# Designing a nanobody against an archaeal SWIM-type domain

A protein surface crowded with charged and polar side chains is already well served by water. A binder has to displace that water and offer something at least as good, with each partner at the right distance and angle. That is the problem posed by this glutamate-rich patch of strands and loops on a SWIM-type domain-containing protein from a Candidatus Aenigmatarchaeota archaeon. The sequence shown may be one domain of the protein.

Target: MLREINLKYNSRIMEKLSVEIVQKGKLLVELGKVSKDLDTEKRVYFSVEGEEEEHSVIFEKGNKEWKCDCKYNSLHNRLCSHIYACMLKEKLI

Starting nanobody (VHH): QVQLVESGGALVQPGGSLRLSCAASGFSLSRFSSRWYRQAPGKEREWVAGMPLRSGRASYEDSVKGRFTISRDDARNTVYLQMNSLKPEDTAVYYCNVGRGSEYWGQGTQVTVSS

Backbone model:
């Protein structure tokens, strides 16, 4: 039930994911490139080492929004491999 | 042996400016991303600004964008936060931190913005 509810929230995003984003996100987790920096009542903060640079990922608990400072997410509001990796590390998907 | 020391916090009037410093010892800041957080009274610590290791492209929380600038001086092993156009809601203890597991925090430096 809780996993299915989380997948329902994420499945709108997941329905638009490319295979490339999913595969890159899985690799980031497997290679240990995702770190949880701070977990607070309101937010969780992550660092993700990307191909060229490290990115900051933030999860806002109140409205369940994910943000990343990479161009794919910050400029186009699309789920990037960095966010996907954080979701995997937290076992939300 | 690893240490981060924040400094530069002060009492300033609205519209004023401050430059915070975070001096690192026992390791090189050039090997880590650098970040600033702040904690207002009665609130949780929140992220303010970040500078990734390799690109140097800074990012900012929306409420400080355009007013705050993070920078790093590798020769002095110090990261800075330039704060302009300060507002009462910027009042907080400011902390610097380095990425990858966030094991190292400084003691913080108090910024108070009040007329």
């Amino acid at each position: 039930m809780l996993r299915e509810i989380n997948l329902k929230y994420n499945s709108r995003i997941m329905e638009k994911l490319s295979v490339e984003i999913v595969q890159k996100g899985k690799l980031l987790v497997e290679l240990g490139k995702v770190s949880k920096d701070l977990d607070t009542e309101k937010r969780v903060y992550f660092s993700v080492e990307g191909e060229e640079e490290e990115h900051s990922v933030i999860f806002e608990k109140g409205n369940k929004e994910w943000k990343c400072d990479c161009k794919y997410n910050s400029l186009h509001n699309r789920l990037c491999s960095h966010i996907y990796a954080c979701m995997l590390k937290e076992k939300l998907i | 042996q690893v240490q981060l020391v924040e400094s530069g916090g002060a009492l300033v009037q609205p519209g004023g400016s401050l430059r915070l410093s975070c001096a690192a010892s026992g390791f090189s800041l050039s090997r880590f991303s650098s970040r600033w957080y702040r904690q207002a009274p009665g609130k949780e610590r929140e992220w303010v600004a970040g500078m990734p290791l390799r690109s140097g492209r800074a990012s900012y929380e929306d409420s400080v964008k355009g007013r705050f600038t993070i920078s790093r001086d590798d020769a002095r092993n110090t990261v800075y936060l330039q704060m302009n156009s300060l507002k009462p809601e910027d009042t907080a203890v400011y902390y610097c931190n380095v990425g990858r597991g966030s094991e190292y925090w400084g003691q913080g430096t108090q910024v108070t913005v009040s007329s």

Every structure and binding outcome described here is computed, not measured. Residues are numbered sequentially along each chain, without an antibody numbering scheme. All edits are to the binder, and each trial is made on the running best and compared with it. The starting design has no reliable predicted placement on the target.

## Trial 1

What happens with Pro52 to Gln and Leu53 to Arg in CDR2, plus Glu103 to Thr in CDR3?

Result: The design is predicted to bind far better and becomes the running best. Gln52 rests against target Glu53 and hydrogen-bonds to target His55. Arg53 forms a salt bridge with target Glu49 and a backbone hydrogen bond to Glu53, while Thr103 makes no lasting contact. Adding a positive charge and removing a negative one plausibly suits this acidic surface, though no edit can be credited alone.

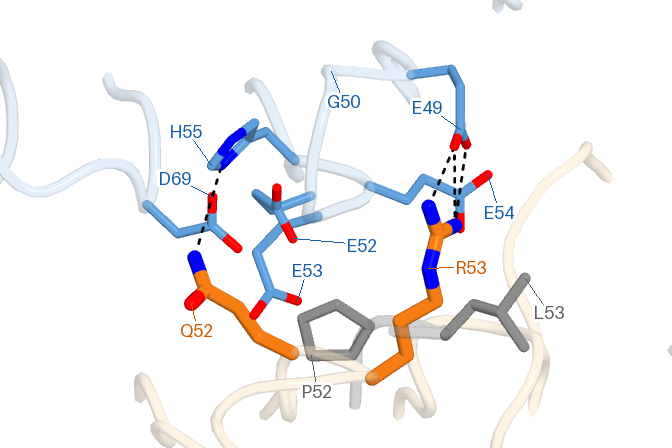
Pro52 to Gln and Leu53 to Arg near target Glu49, Glu53 and His55, with old side chains in gray, new ones in orange and target residues in blue. Dashes in these pictures mark polar contacts in a single prediction; the discussion ignores those that don't recur across predictions.

## Trial 2

How does the binder respond to Arg35 to Ala in CDR1, Arg54 to Lys in CDR2 and Gly101 to Met in CDR3?

Result: Computed binding goes down sharply, and no dependable pose remains. In the running best, Arg35 forms salt bridges with target Asp37 and Glu54 and hydrogen-bonds to target Ser47 and Ser56. Alanine can do none of this. Lysine keeps the charge with which Arg54 pairs with target Glu52, but lacks its broad guanidinium group. Gly101 only grazes the target.

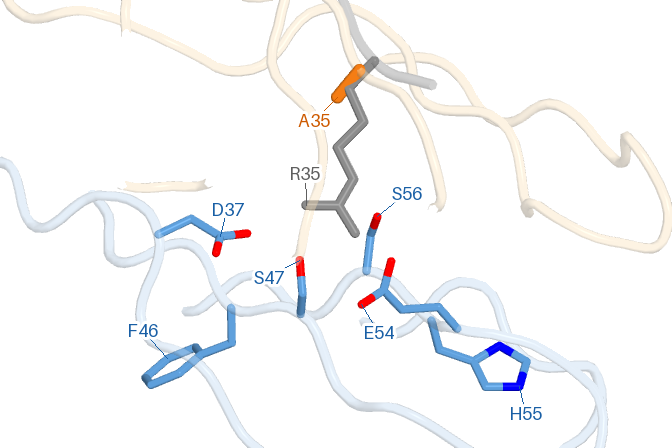
Arg35 to Ala, with target Asp37, Ser47, Glu54 and Ser56.

## Trial 3

What follows from Gln52 to Tyr, Arg53 to Lys and Arg54 to Asn, all in CDR2?

Result: The calculation strongly disfavors the set and finds no convincing placement. These neighbors normally engage target Glu49, Glu52, Glu53 and His55. The edits remove a positive charge, reshape another and put a bulky ring in place of a flexible amide, and any of these could unseat the loop.

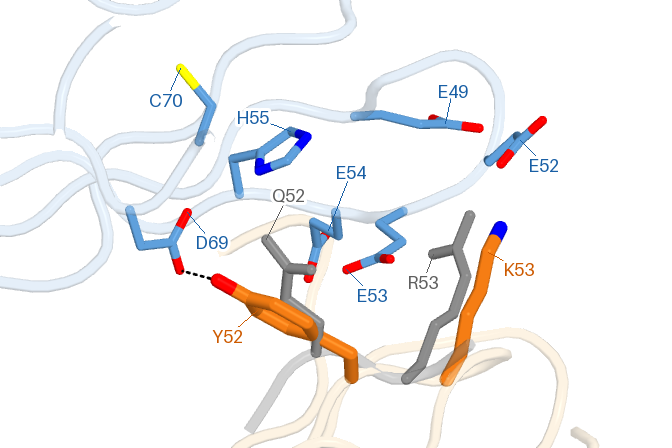
Gln52 to Tyr and Arg53 to Lys, with target Glu49, Glu52, Glu53 and His55.

## Trial 4

What is the effect of Arg35 to Phe, Arg54 to Asn and, in CDR3, Arg100 to Asn?

Result: The edits are predicted to impair binding severely, leaving the pose uncertain. Phenylalanine has bulk but cannot donate the hydrogen bonds that Arg35 gives to the target's serines and carboxylates. Neither asparagine is charged, so the design probably loses much of its attraction to the site.

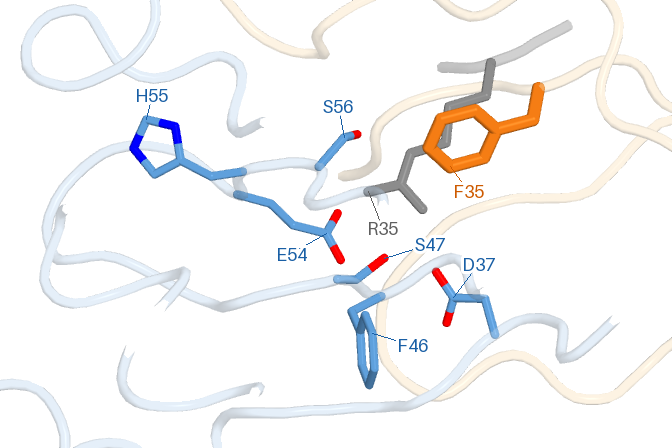
Arg35 to Phe, with target Asp37, Ser47, Glu54 and Ser56.

## Trial 5

How do Arg57 to Lys and Ser59 to Thr in CDR2, with Arg100 to Ser, affect the design?

Result: It is predicted to bind far worse. Ser100 keeps the backbone hydrogen bond to target Glu54, but Lys57 loses the bond that arginine made to the backbone of target Asp69, and Thr59 makes no steady contact. Binder Glu44 and Ser55 also lose hydrogen bonds, so the disturbance seems to spread beyond the edited positions.

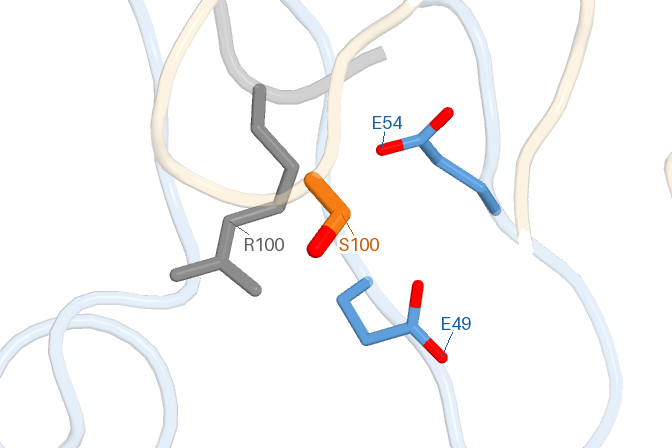
Arg100 to Ser near target Glu49 and Glu54, with the old binder laid onto the new pose.

## Trial 6

What does Gly99 to Phe in CDR3 do on its own?

Result: This edit is predicted to boost binding greatly, and it joins the running best. Glycine scarcely reaches target Ser47 and Glu54, whereas the ring lies against both and against Glu49. Binder Arg53 and Arg100 gain salt bridges to target Glu54, although Ser33 and Arg35 give up hydrogen bonds. The ring probably fills a gap along the strands: even glutamates offer nonpolar methylene groups to pack against.

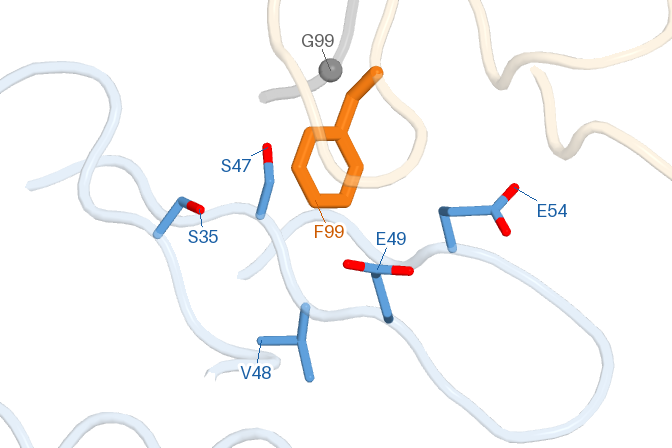
Gly99 to Phe, with target Ser47, Val48, Glu49 and Glu54.

## Trial 7

What comes of Arg54 to Gly, Ser55 to Gly and Arg57 to Gln in CDR2?

Result: Computed binding drops steeply, with no trustworthy pose. The edits remove the Arg54 side chain that pairs with target Glu52 and the Ser55 hydroxyl beside target Glu53. They also shorten the residue lying against target Lys71. Adjacent glycines may additionally make the loop more costly to hold in one shape.

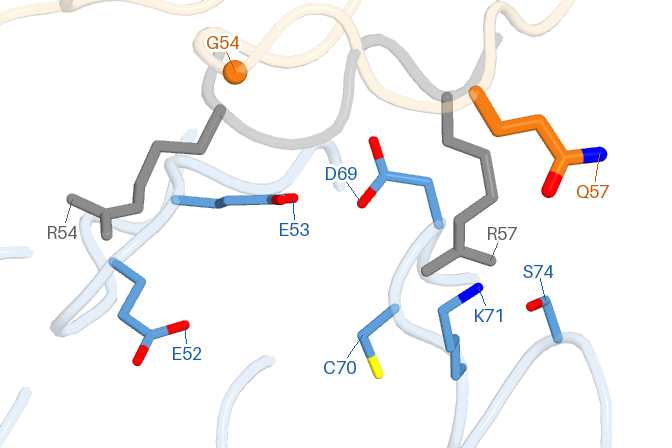
Arg54 to Gly and Arg57 to Gln, with target Glu52, Glu53, Asp69 and Lys71.

## Trial 8

How does the design fare with Arg54 to Pro, Ser59 to Gln and Phe99 to Thr?

Result: It is heavily disfavored by the calculation. Pro54 still touches target Glu53 but, lacking both charge and a backbone NH, loses the salt bridge and backbone hydrogen bond. Thr99 hydrogen-bonds to target Ser47 and meets Asp37, yet no longer covers Glu49 and Glu54. Binder Arg53 loses hydrogen bonds too. New contacts, including Gln59 against target Asp69, apparently do not compensate.

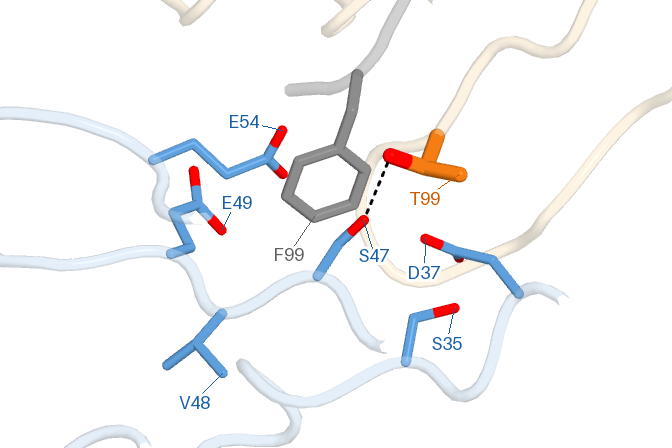
Phe99 to Thr, with target Asp37, Ser47, Glu49 and Glu54.

## Trial 9

What happens when the only edit is Ser55 to Asp in CDR2?

Result: The edit is predicted to diminish binding greatly. Serine hydrogen-bonds to target Glu53, while aspartate loses that attachment and merely brushes target Lys71. Binder Gln52 trades its bond to target His55 for one to Asp69. The likely cause is that a carboxylate cannot donate a hydrogen bond as the hydroxyl does, and is repelled by the glutamate.

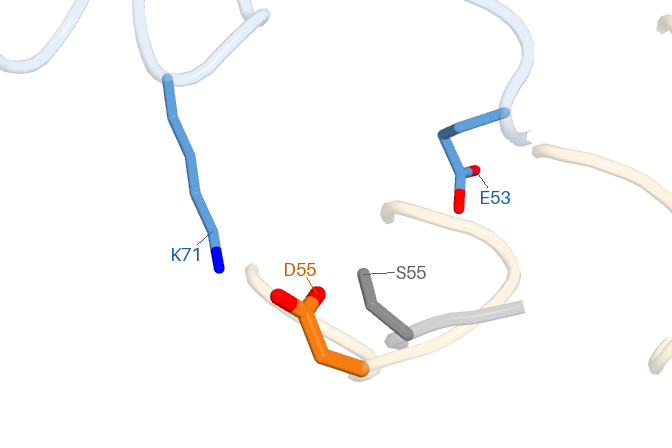
Ser55 to Asp, with target Glu53 and Lys71.

## Trial 10

What do Arg57 to Thr, Phe99 to Tyr and Arg100 to Tyr do together?

Result: The design is predicted to bind worse. Tyr99 preserves the ring's packing, extends it to target Ser35 and hydrogen-bonds to target Glu49. However, Thr57 and Tyr100 make no steady contact, giving up the packing on target Lys71 and the salt bridge to target Glu54. Tyrosine may be acceptable at 99, but its companions obscure its effect.

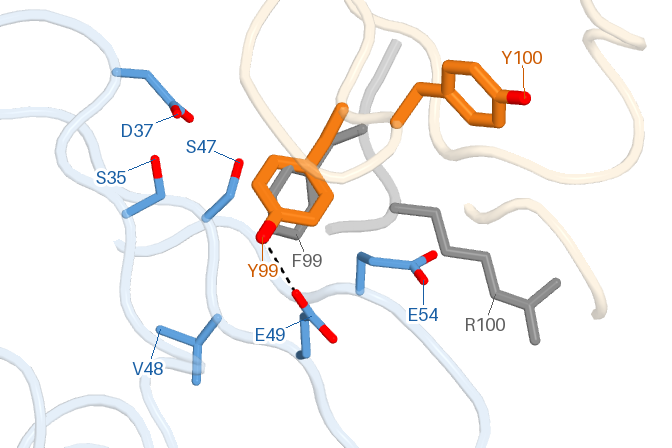
Phe99 to Tyr and Arg100 to Tyr, with target Ser35, Ser47, Glu49 and Glu54.

## Trial 11

How does the binder take Arg57 to Tyr, Ser59 to Tyr and Arg100 to Tyr?

Result: Computed binding falls a long way, and the binder cannot be placed reliably. Positive charge disappears at 57 and 100, and a large ring replaces a serine that only skims target Asp69. Reduced attraction and crowding are both possible, but there is no pose to distinguish them.

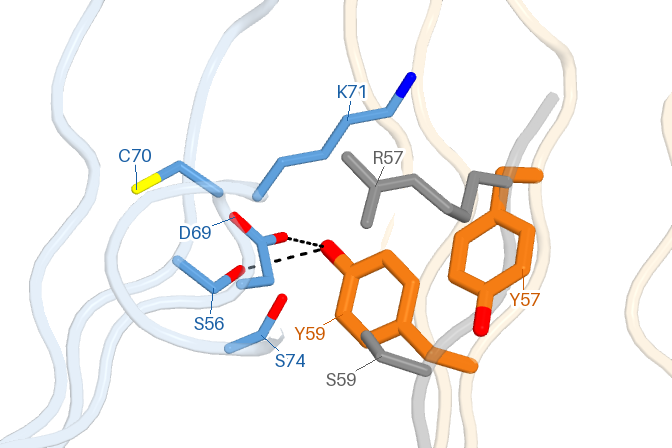
Arg57 to Tyr and Ser59 to Tyr, with target Asp69, Cys70, Lys71 and Ser74.

## Trial 12

What is the outcome of Leu29 to Ala and Ser33 to Ala in CDR1, with Gly101 to Arg?

Result: The edits are predicted to improve binding and are all carried forward. Arg101 packs against target Glu49, where glycine made a backbone hydrogen bond. No salt bridge appears, though the added charge may help. Position 29 stays out of steady contact, and 33 still just grazes target Glu54. Elsewhere, binder Arg35 regains its bond to target Ser56, Glu44 bonds to target Thr40, and Thr103 settles against target Asp37. The gain belongs to the set as a whole.

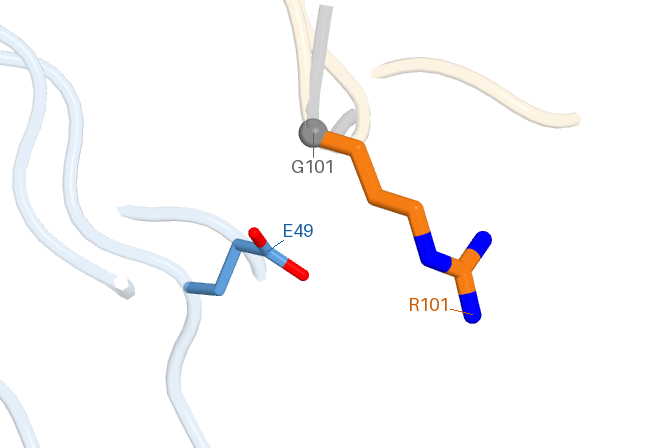
Gly101 to Arg, with target Glu49.

## Trial 13

What does Arg53 to Tyr in CDR2 do alone?

Result: The variant is predicted to bind much worse. Tyrosine keeps the backbone hydrogen bond to target Glu53 and the packing on target Glu54. It loses the salt bridge to Glu54 and the bond to the backbone of target Glu52, and binder Arg100 loses its salt bridge as well. This suggests that bulk is insufficient at 53 and that the guanidinium group matters.

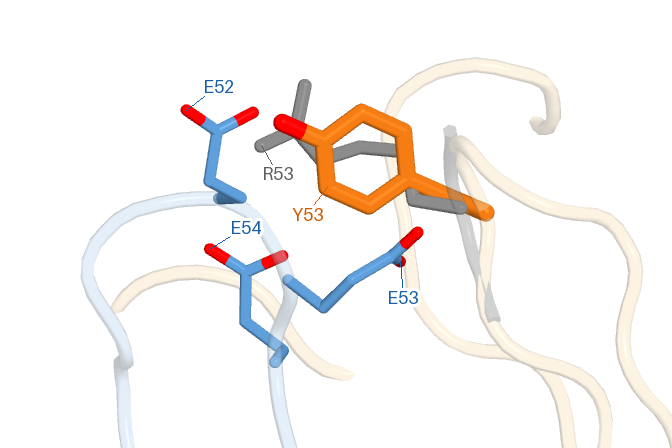
Arg53 to Tyr, with target Glu52, Glu53 and Glu54.

## Trial 14

What follows from Ser28 to Thr in CDR1, Gln52 to Ser and Thr103 to Ser?

Result: The calculation strongly disfavors these edits, and no firm pose emerges. Gln52 spans target Glu53, His55 and the backbone of Asp69, a reach that serine probably cannot match. Ser103 keeps a hydroxyl but lacks the methyl group that may help threonine pack on target Asp37. Ser28 has no regular contact to lose.

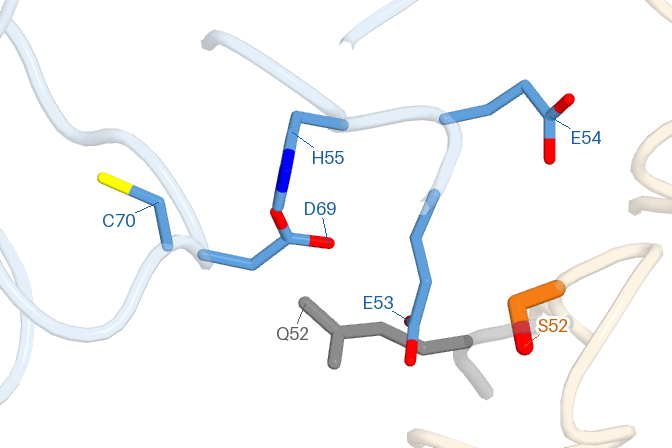
Gln52 to Ser, with target Glu53, His55 and Asp69.

## Trial 15

How does Arg100 to Gln, by itself, affect the design?

Result: Computed binding stays about the same, and the running best keeps arginine. Glutamine gives up the packing and salt bridge with target Glu54, making only glancing contact there and at Glu49. The bridge thus appears dispensable, perhaps because binder Arg53 already pairs with that glutamate. This also cautions against blaming position 100 for the earlier combined losses.

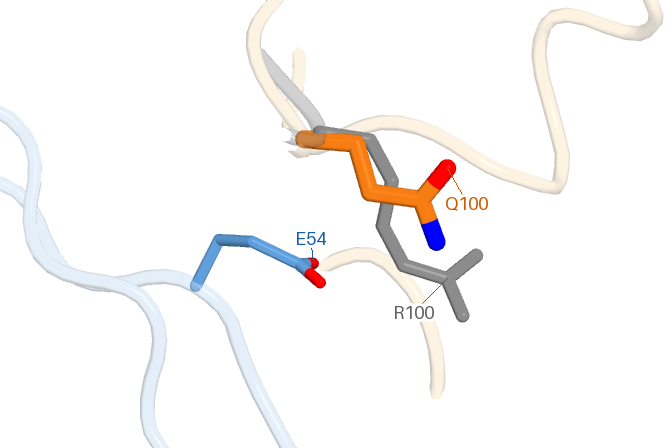
Arg100 to Gln, with target Glu54.

## Trial 16

What happens with Gln52 to Asn as the sole edit?

Result: It is predicted to impair binding greatly. Asparagine still rests on target Glu53 but loses the hydrogen bonds to target His55 and the Asp69 backbone. Binder Arg35, Arg53 and Arg57 also shed hydrogen bonds. The amide is the same but the chain is one methylene shorter, so reach is the likely explanation.

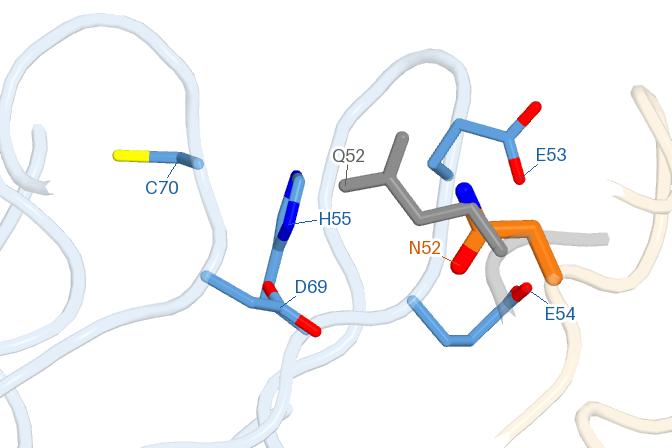
Gln52 to Asn, with target Glu53, His55 and Asp69.

## Trial 17

What is the effect of Arg35 to Ser, Arg54 to Tyr and Arg57 to Phe?

Result: Computed binding goes down steeply, and the placement becomes unreliable. Arg35 and Arg54 supply salt bridges to target Asp37 and Glu52, while Arg57 now hydrogen-bonds to target Ser74 and the Asp69 backbone. The replacements are all uncharged, and phenylalanine has no donor, so several anchors are probably lost at once.

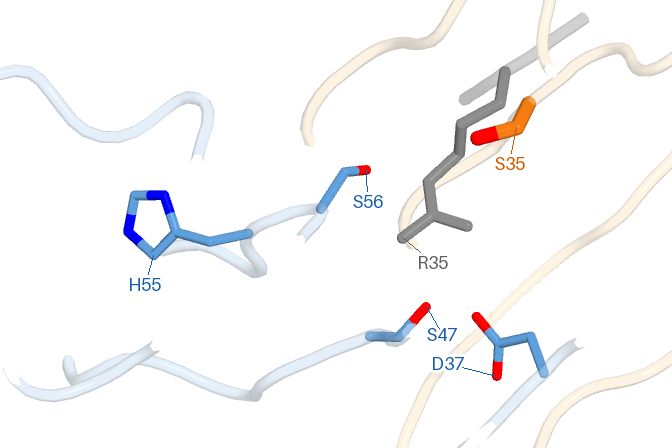
Arg35 to Ser, with target Asp37, Ser47 and Ser56.

## Trial 18

How does the design respond to Ala33 to Val, Arg54 to Gly and Thr103 to Val?

Result: It is predicted to bind far worse, without a credible pose. Valine matches threonine's shape but lacks the hydroxyl for hydrogen bonding to target Asp37. Glycine cannot pair with target Glu52, and Val33 adds bulk near target Glu54. Their separate effects are unknown.

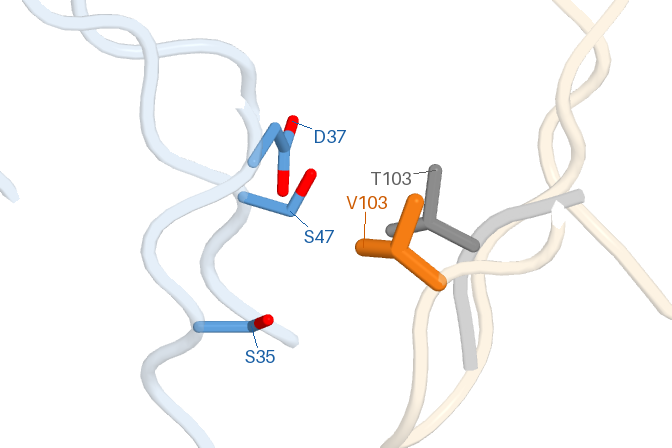
Thr103 to Val, with target Ser35, Asp37 and Ser47.

## What this target wants from a binder

The overall best is the design from trial 12, which carries the edits of trials 1, 6 and 12. It has a well-defined modelled interface and is predicted to bind far better than the start.

Final design: QVQLVESGGALVQPGGSLRLSCAASGFSASRFASRWYRQAPGKEREWVAGMQRRSGRASYEDSVKGRFTISRDDARNTVYLQMNSLKPEDTAVYYCNVFRRSTYWGQGTQVTVSS

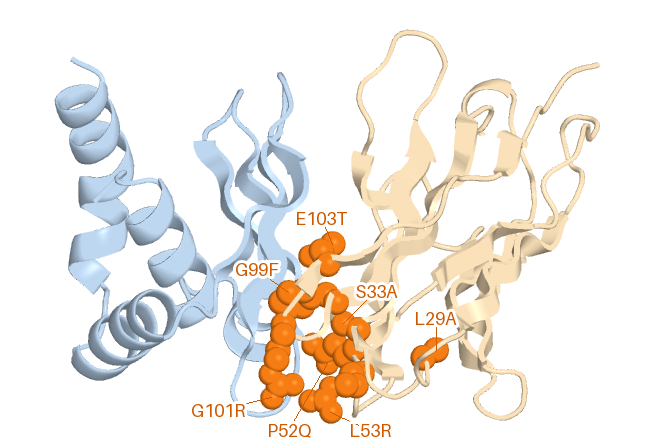
The whole final complex, with the target in pale blue, the binder in pale orange and side chains that differ from the start as orange spheres.

The predictions favor a CDR2 rich in hydrogen-bond donors against the target's acidic Glu52 to Glu54 stretch. Single edits support glutamine's reach at binder position 52, arginine at 53 and serine's hydroxyl at 55. They also support an aromatic ring at 99, where phenylalanine covers target Ser47, Val48, Glu49 and Glu54.

The calculations also favor keeping binder Arg35, Arg54 and Arg57, which engage target Asp37, Glu52 and the Asp69 to Ser74 region respectively, although these were only replaced alongside other edits. Arg101 and Thr103 have similarly shared support, while position 100 tolerates glutamine. The framework, never edited, completes the modelled interface: binder Tyr37, Arg45, Trp47 and Trp105 pack on a patch formed by target Leu38, Tyr45 and Ile58, Glu44 bonds to the target's Thr40 to Lys42 loop, and Glu46 pairs with target Arg43.

The predictions argue against negative charge at 55, a shorter side chain at 52, an aromatic residue in place of Arg53, and stripping several arginines at once.